# Reading an antibody interface on a Shewanella DUF2492 protein

The surface this antibody covers is made mostly of helices and adjoining loops in the first half of a DUF2492 family protein from an unclassified Shewanella. It mixes charged, polar and hydrophobic side chains. The binder is an Fv, the paired variable domains of a heavy and a light chain. Every structure and outcome here is a computed prediction, untested by experiment.

Target sequence: MTQSIHGHKVMDFMVELGLKVELDLIAAIQHQFGASQRFHTCSATDLDAKALLDFLKTKGKLVAIEGEQWQLAAGQKCDH

Starting design: VH: EVQLVESGGGLVQPGGSLRLSCATSGFTFDEYGMSWVRQPPGKALEWLGFIRDEANGETTEYSASVKGRFSISRDNSQSILYLQMNTLRAEDSATYYCARELEKTGLILYWGQGTSVTVSS VL: DIVMTQSPSSLAVSAGEKVTMSCKSSQSLLDDYYKKNYLAWYQQKPGQSPKLLIYWASHRKSGVPDRFTGSGSGTDFTLTINGVQAEDLAVYYCKQSYSGNTFGGGTKLELK

In silico complex, binder last:
């Protein structure tokens, strides 16, 4: 019985470890947090790993450059 | 920035007890698992145990070398991790590190500076 | 319990040389489903706390120079430093997290 995880924890995981942009992020998130894990943000709930990643990319929270590691866009974390 | 600061080390007699504290800042403490690792002078690192985050029930795991003698607890309101050490022996003399550890992969991304414990007559 | 064996226990090299050190586990550390090895390398410089260098046997943590390369799978793992620098003087520990948590005995790197 797993409580929802805030997307900032997933962003920290991606950035602190320096996950490569080419890595299968859905598998990596599922490996670390659980295959059935649900996520939320300040404005979205009940996301699976794919939906969370789509949300983060759409909101411009992460920078993706081929051959590089994931980085936070301007140090952004969840606000209102 | 993430900071982990251990305290409470010192000299203690064999059979005695000691409680170590780890004051944390720079992250949401109750969301992260925490561990203790020790290092006797001039020797290898030894993982001691782990306490899960609040959402995972703050359950604990221990190495065989300390199970039954040491206990890990946390105060999420104060963002403090504790190590209670009982029935201390000479072989427990070491630098004790507080660490932030990822639950499933066991990766330790942040370490404190350590506090020294000496068990001696 | 999984036993972790590191070799050599120490070595001395000149700056700019290539260094290789070994870590062996008594059981496979490979996750069958995600195909990741639960093996990490930590660096501990003199008088400092350890820090993570390599995770999943071969992935560099953010900020780790690419002269550090982790390789291997299953039970046999290697850390390579290609072009050792003075700042690399440290003890290097491997750690398994497949079943329980166990550090190796360490490999001490010294400069001649």
């Amino acid at each position: 019985m797993t409580q929802s995880i805030h997307g900032h924890k997933v962003m920290d995981f991606m950035v602190e470890l320096g996950l490569k942009v080419e890595l299968d992020l859905i598998a990596a998130i599922q490996h670390q947090f659980g295959a059935s894990q649900r996520f939320h943000t300040c404005s979205a709930t009940d996301l699976d790993a794919k939906a969370l990643l789509d949300f983060l990319k759409t909101k411009g929270k992460l920078v993706a450059i081929e051959g590089e590691q994931w980085q936070l866009a301007a140090g952004q974390k969840c606000d209102h | 920035e993430v900071q982990l600061v251990e305290s409470g080390g010192g000299l203690v007699q064999p059979g005695g007890s000691l409680r170590l504290s780890c004051a944390t800042s720079g992250f949401t403490f109750d969301e992260y698992g925490m561990s203790w690792v020790r290092q006797p002078p001039g020797k290898a690192l030894e993982w001691l145990g782990f306490i899960r985050d609040e959402a995972n029930g703050e359950t604990t795991e221990y190495s065989a070398s300390v199970k039954g003698r040491f206990s890990i607890s946390r105060d999420n309101s104060q963002s403090i991790l504790y190590l209670q050490m009982n029935t201390l022996r000479a072989e427990d003399s070491a630098t004790y590190y507080c660490a932030r550890e990822l639950e499933k992969t066991g990766l330790i991304l942040y370490w404190g500076q350590g506090t020294s414990v000496t068990v001696s007559s | 319990d999984i036993v972790m064996t590191q070799s050599p226990s120490s070595l001395a090299v000149s700056a700019g040389e290539k260094v290789t050190m070994s870590c062996k586990s008594s059981q496979s550390l490979l996750d069958d489903y995600y195909k990741k090895n639960y093996l990490a390398w930590y660096q501990q410089k003199p008088g400092q706390s350890p820090k993570l260098l390599i995770y999943w046997a071969s992935h560099r943590k953010s900020g780790v120079p690419d002269r550090f390369t982790g390789s291997g799978s299953g039970t046999d793992f290697t850390l390579t430093i290609n072009g050792v620098q003075a700042e690399d003087l440290a003890v290097y520990y491997c750690k398994q997290s497949y079943s329980g948590n166990t550090f190796g005995g360490g490999t001490k790197l010294e400069l001649k």

Residues are numbered sequentially along each chain, not by an antibody numbering scheme. Each mutant is made from the best design so far and compared with it.

## 1. Heavy-chain Y32D

Which tag fits the predicted binding of Y32D: better, worse or tie?

Result: Worse, by a wide margin. In CDR-H1, Y32 lies against target K9 and hydrogen-bonds to target D12. The mutant has no reliable modelled pose. Aspartate might seem suited to a lysine neighbor, but it gives up the ring and may repel D12.

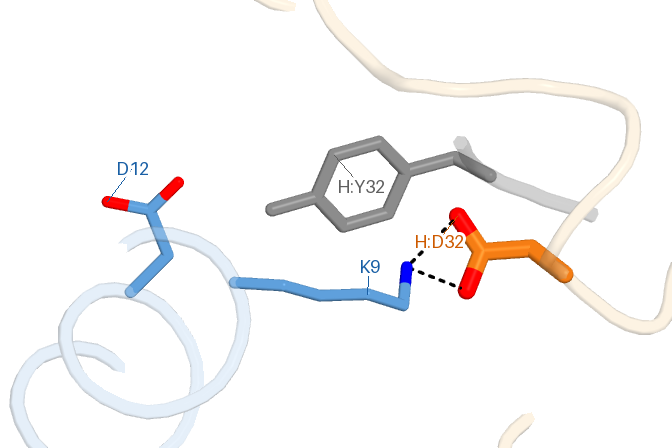
Heavy-chain Y32D beside target K9 and D12, with the old side chain gray, the new one orange and target residues blue. These views use one predicted model apiece and draw its polar contacts as dashes; the description keeps to bonds found in a majority of the models.

## 2. Heavy-chain R100K and Y110F

Would this mutant be expected to bind more weakly or more strongly?

Result: Much more weakly, most likely. Both CDR-H3 residues hold target E16, R100 by a salt bridge and Y110 by a hydrogen bond and close contact. The mutant cannot be placed with confidence. Lysine keeps the charge and phenylalanine the ring, so the lost guanidinium, hydroxyl or both may matter.

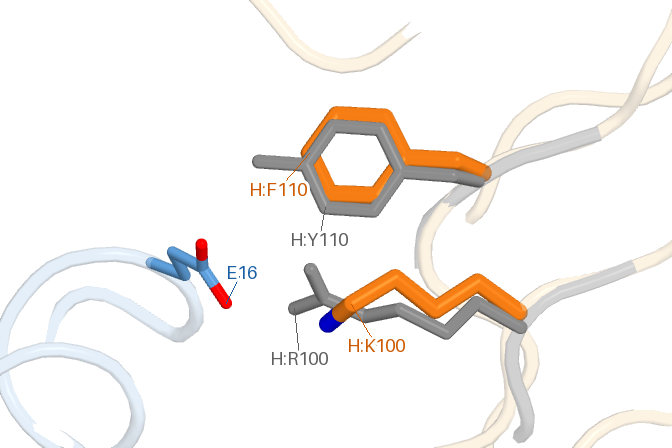
Heavy-chain R100K and Y110F near target E16, laid onto the earlier design's pose.

## 3. Heavy-chain K104T and light-chain Y55L

Do these changes make a better predicted binder?

Result: No, a far worse one. Heavy-chain K104 in CDR-H3 rests against target Q32. Light-chain Y55, a framework residue, covers target L17 and L19 and hydrogen-bonds to the L17 backbone. Both replacements are shorter, and leucine cannot make that bond. The pose becomes uncertain, and neither change can be singled out.

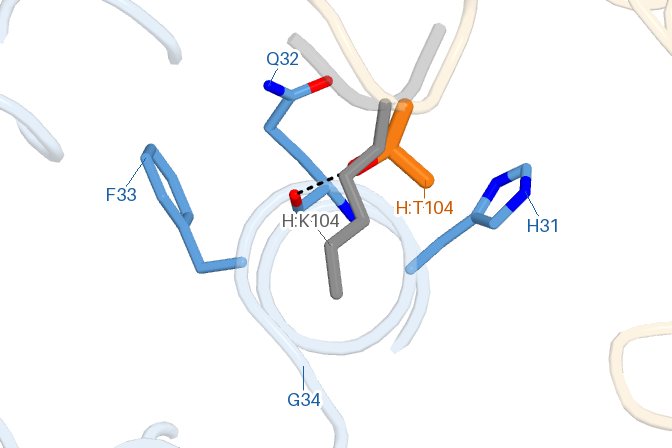
Heavy-chain K104T with target H31, Q32, F33 and G34.

## 4. Heavy-chain Y32S

Does predicted binding rise after Y32S?

Result: No, it falls sharply, and no dependable pose emerges. Serine keeps a hydroxyl but probably cannot reach target D12 or cover target K9 as tyrosine does. Since serine is neutral, repulsion alone is unlikely to explain the Y32D result.

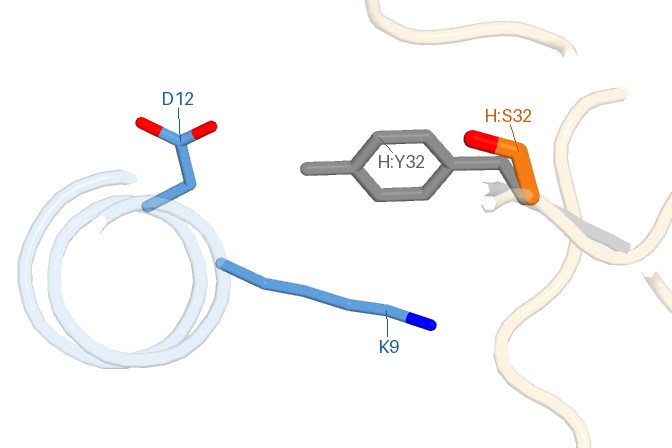
Heavy-chain Y32S near target K9 and D12, laid onto the earlier design's pose.

## 5. Heavy-chain Y32T

Is Y32T predicted to be affinity-enhancing, affinity-reducing or neutral?

Result: Strongly affinity-reducing, again without a trustworthy pose. Threonine's extra methyl group is apparently no substitute for the ring beside target K9 and D12. The pattern suggests that this position needs bulk and reach.

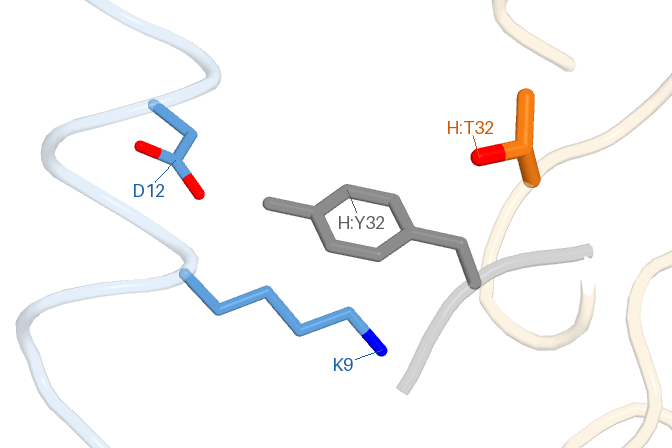
Heavy-chain Y32T with target K9 and D12.

## 6. Heavy-chain D53M and T105S

Is this mutant's predicted binding better, worse or tied?

Result: Worse. D53 in CDR-H2 forms a salt bridge with target K9, and T105 in CDR-H3 hydrogen-bonds to target Q32. Methionine removes the charge, while serine keeps the hydroxyl and drops a methyl group. Either could contribute, and the pose is too uncertain to say more.

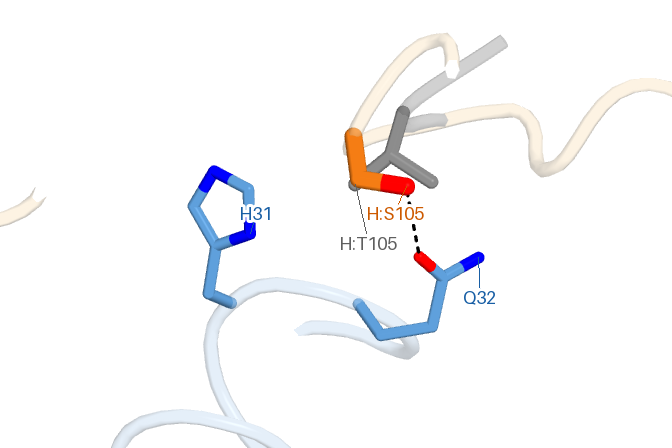
Heavy-chain T105S with target H31 and Q32.

## 7. Light-chain Y34H and S62V

Would these changes weaken or strengthen modelled binding?

Result: Probably neither; it is roughly equal. In CDR-L1, histidine, like Y34, touches target Q30 and H31 and hydrogen-bonds to Q30, and it adds contact with target A27. In CDR-L2, valine keeps the backbone bond from position 62 to target L17 and nestles against L17 and G18. Light-chain Y38 loses its hydrogen bond to target H31, so gains and losses may cancel. The starting design stays.

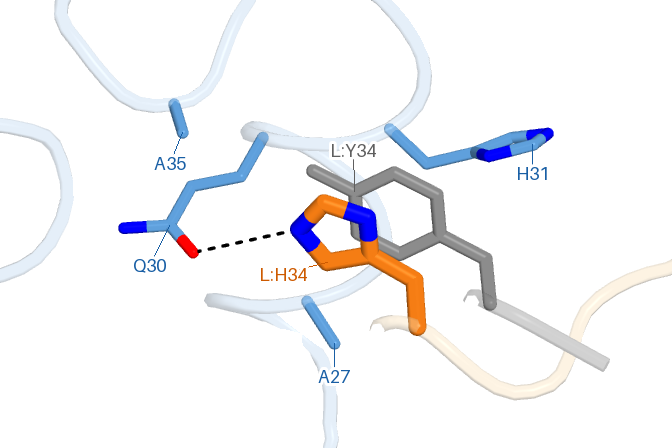
Light-chain Y34H with target A27, Q30, H31 and A35.

## 8. Heavy-chain T105M

Does T105M improve the binder in the prediction?

Result: Yes, greatly. Threonine offers a hydrogen bond to target Q32. Methionine reaches across target F13, L17, A28 and Q32, while its backbone bonds to Q32. A long, flexible, nonpolar side chain seems to fill a hydrophobic patch that threonine leaves open.

The backbone of heavy-chain K104 also gains hydrogen bonds to target H31 and Q32. The improvement comes even though heavy-chain E31 leaves target H8 and heavy-chain Y32 loses its bond to target D12. This mutant becomes the best design so far.

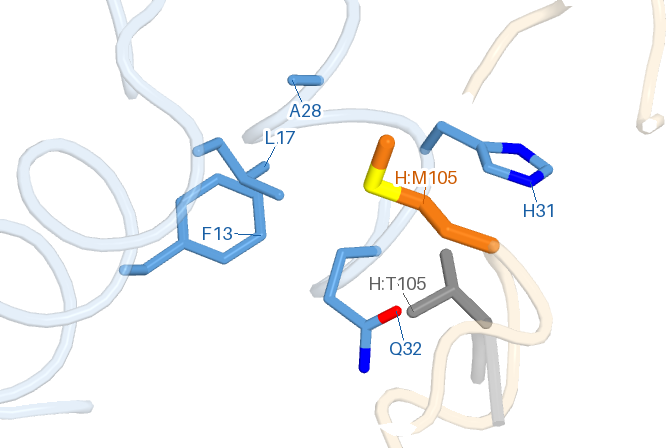
Heavy-chain T105M with target F13, L17, A28, H31 and Q32.

## 9. Heavy-chain L102I

Does modelled binding go up with L102I?

Result: No, it drops steeply. Leucine and isoleucine both touch target F13 and Q32 from CDR-H3, so the direct contacts do not explain it. Elsewhere, heavy-chain Y32 leaves target K9, and the backbone bonds from heavy-chain K104 to target H31 and from M105 to target Q32 disappear. Isoleucine branches next to the backbone, which may distort the loop.

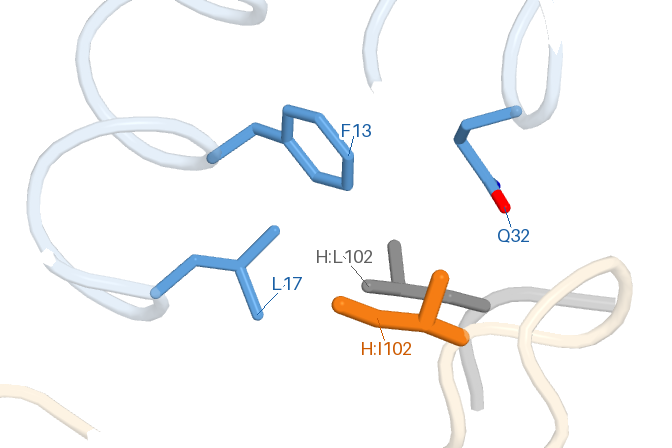
Heavy-chain L102I with target F13, L17 and Q32.

## 10. Heavy-chain L102V and light-chain Y55L

Should this pair be classed as raising predicted affinity, reducing it or neutral?

Result: Reducing it. Heavy-chain V102 keeps target F13 but loses Q32. Light-chain L55 still touches target L17 but loses L19 and the backbone hydrogen bond. New contacts, including light-chain W56 with target A27, do not compensate. Valine branches as isoleucine does, but the second change prevents a clean comparison.

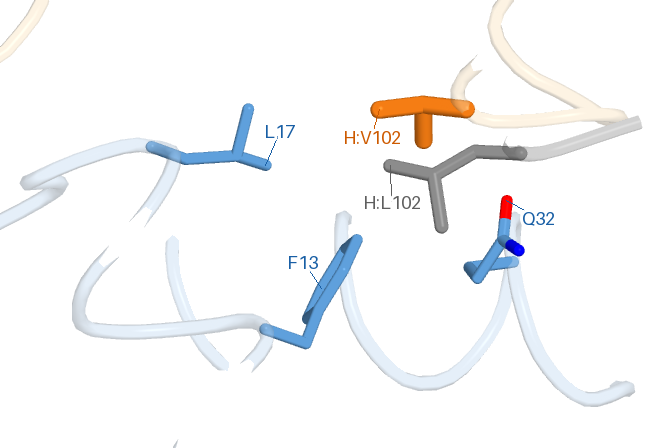
Heavy-chain L102V with target F13, L17 and Q32.

## 11. Heavy-chain R100Y and L107V

How should this mutant's predicted binding be tagged: better, worse or tie?

Result: Far worse. R100 gives up its salt bridge to target E16, and position 107, also in CDR-H3, its faint contact with target L17. Neither replacement engages the target steadily. Light-chain K61 pairs with E16 instead, but heavy-chain K104 and M105 lose their backbone bonds to target Q32. Losing arginine is a plausible cause, though it is not isolated.

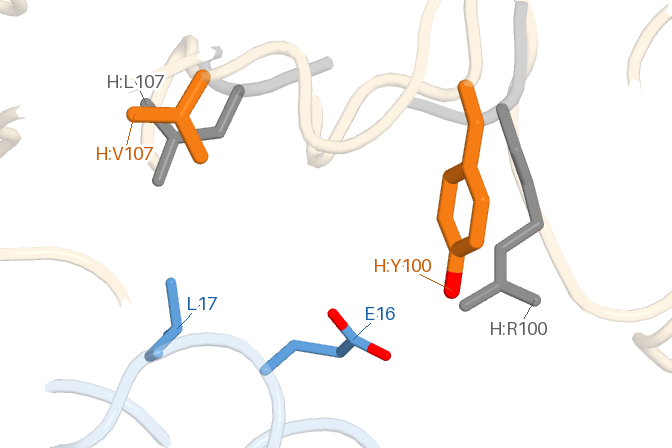
Heavy-chain R100Y and L107V with target E16 and L17.

## 12. Light-chain K36H

Would K36H be expected to bind more weakly or more strongly?

Result: More weakly, most likely. In the best design so far, K36 in CDR-L1 forms a salt bridge with target D24. Histidine, shorter and mostly uncharged, only grazes D24, which probably accounts for the decline. Light-chain S62 also loses hydrogen bonds to the backbone of target E16 and G18.

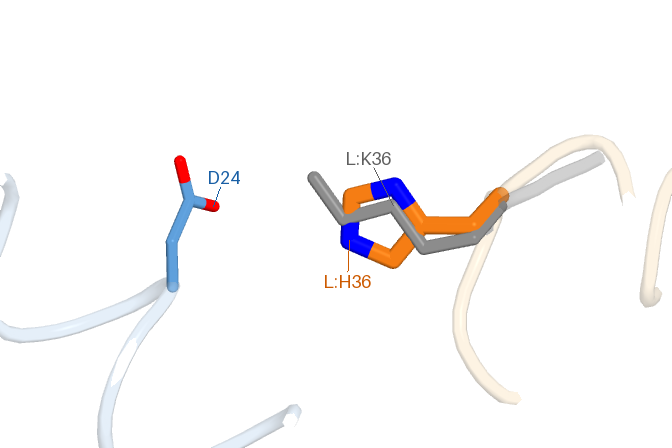
Light-chain K36H with target D24.

## 13. Heavy-chain Y32N and light-chain K61R

Is the binder predicted to be better with these changes?

Result: No, it is worse. Heavy-chain N32 lacks the tyrosine's contact with target K9. In CDR-L2, light-chain K61 merely brushes target E16 and L17, whereas arginine hydrogen-bonds to the E16 backbone. Against that gain, heavy-chain K104 and M105 lose their hold on the target through backbone bonds to Q32. The decline fits the other replacements of Y32, though two changes are involved.

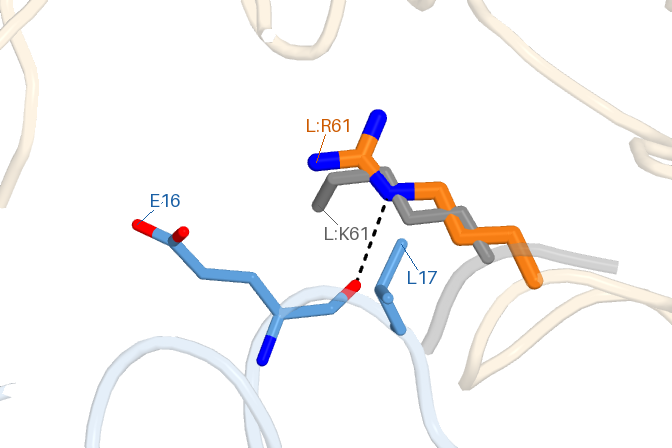
Light-chain K61R with target E16 and L17.

## 14. Heavy-chain Y32N and Y110E

Does this pair raise predicted binding?

Result: No, it falls. N32 again makes no lasting contact, and glutamate replaces the ring and hydrogen bond of Y110 with a negative charge beside target E16, probably repelling it. The same bonds to target Q32 vanish as in mutant 13, so the shared Y32N may be part of the cause.

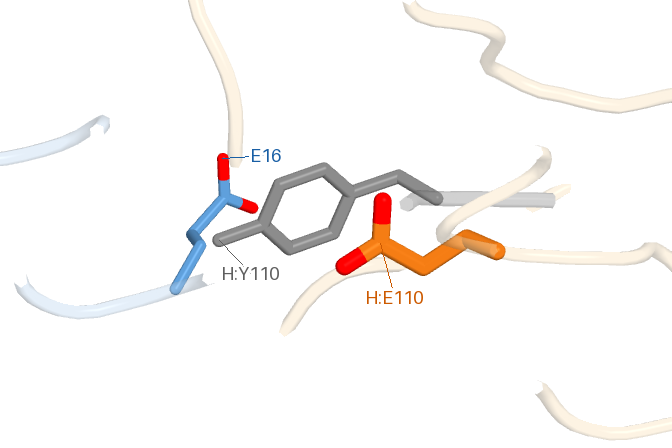
Heavy-chain Y110E with target E16.

## 15. Light-chain K36Y

Does the prediction class K36Y as affinity-enhancing, affinity-reducing or neutral?

Result: Neutral. Tyrosine trades the salt bridge for a hydrogen bond to target D24 and lies against D24 and A27, while light-chain W56 loses target L19. Taken with K36H, this suggests that reaching and bonding to D24 matters more than positive charge. Lysine stays.

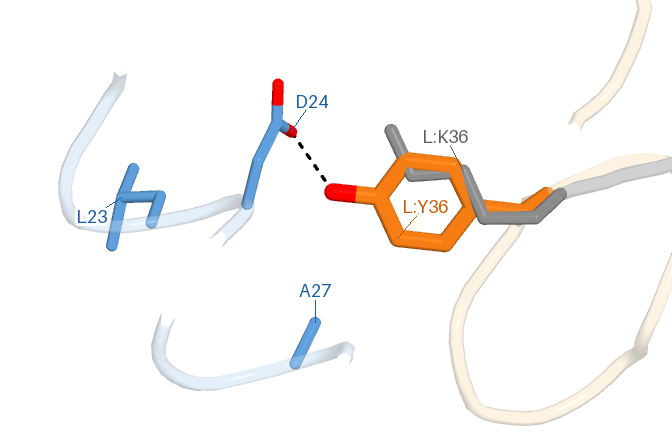
Light-chain K36Y with target L23, D24 and A27.

## 16. Heavy-chain K104R and light-chain H59F

Would these changes make modelled binding weaker or stronger?

Result: Stronger, most likely. Heavy-chain R104 preserves the lysine's backbone bonds and close contact with target H31 and Q32. In CDR-L2, light-chain H59 touches target L19, and phenylalanine extends this to D24, while light-chain W56 shifts from target D24 to A27. A less polar ring may suit L19, but the credit cannot be divided. Both changes are carried forward.

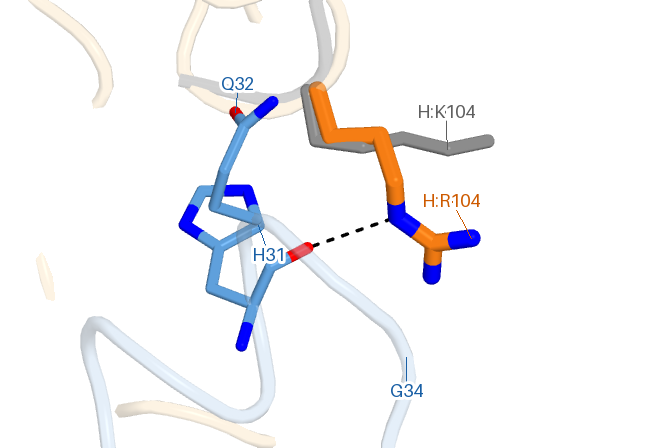
Heavy-chain K104R with target H31, Q32 and G34.

## 17. Heavy-chain G33A and light-chain Y38D

Do these changes give a better predicted binder?

Result: Yes, they do. Heavy-chain position 33, in CDR-H1, has no steady target contact before or after. In CDR-L1, light-chain Y38 touches and hydrogen-bonds to target H31, which aspartate scarcely reaches. Heavy-chain E103 gains a hydrogen bond to target Q32, but heavy-chain D53 loses its salt bridge to target K9, and R104 and M105 each give up some packing. These contacts do not explain the improvement. Both changes are kept.

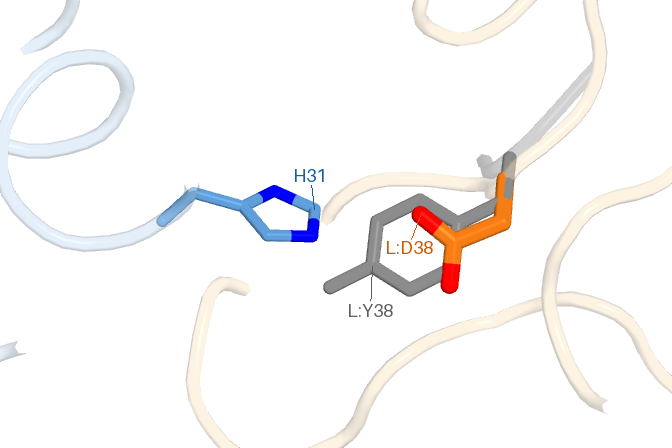
Light-chain Y38D with target H31.

## The best design overall

The final design carries heavy-chain G33A, K104R and T105M with light-chain Y38D and H59F. It is predicted to bind far better than the start, with a confidently modelled interface.

Final design: VH: EVQLVESGGGLVQPGGSLRLSCATSGFTFDEYAMSWVRQPPGKALEWLGFIRDEANGETTEYSASVKGRFSISRDNSQSILYLQMNTLRAEDSATYYCARELERMGLILYWGQGTSVTVSS VL: DIVMTQSPSSLAVSAGEKVTMSCKSSQSLLDDYYKKNDLAWYQQKPGQSPKLLIYWASFRKSGVPDRFTGSGSGTDFTLTINGVQAEDLAVYYCKQSYSGNTFGGGTKLELK

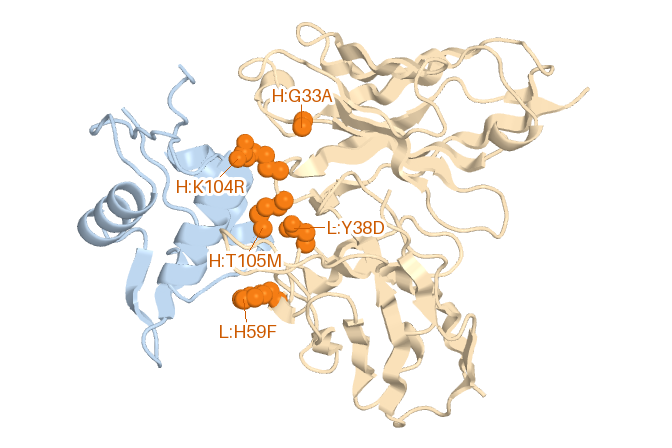
The whole final complex, with the target pale blue, the binder pale orange and side chains that differ from the start as orange spheres.

## What this target wants from a binder

The predictions favor a long nonpolar side chain at heavy-chain 105, where methionine meets target F13 and L17, and leucine at heavy-chain 102. They favor a CDR-H3 backbone that bonds to target H31 and Q32, since several weaker mutants lose such bonds. Around this center, they favor heavy-chain Y32 against target K9, and heavy-chain R100 and Y110 on target E16, although those two are only changed alongside other residues.

On the light chain, they favor aromatic Y55, W56 and F59 around target L19, and a side chain at 36 that can bond to target D24, either lysine or tyrosine. Heavy-chain R104 and A33 and light-chain F59 and D38 are supported only as the pairs in which they appear.

The predictions argue against small polar residues at heavy-chain 32, branching next to the backbone at heavy-chain 102, histidine at light-chain 36 and, more tentatively, leucine at light-chain 55 or a negative charge beside target E16.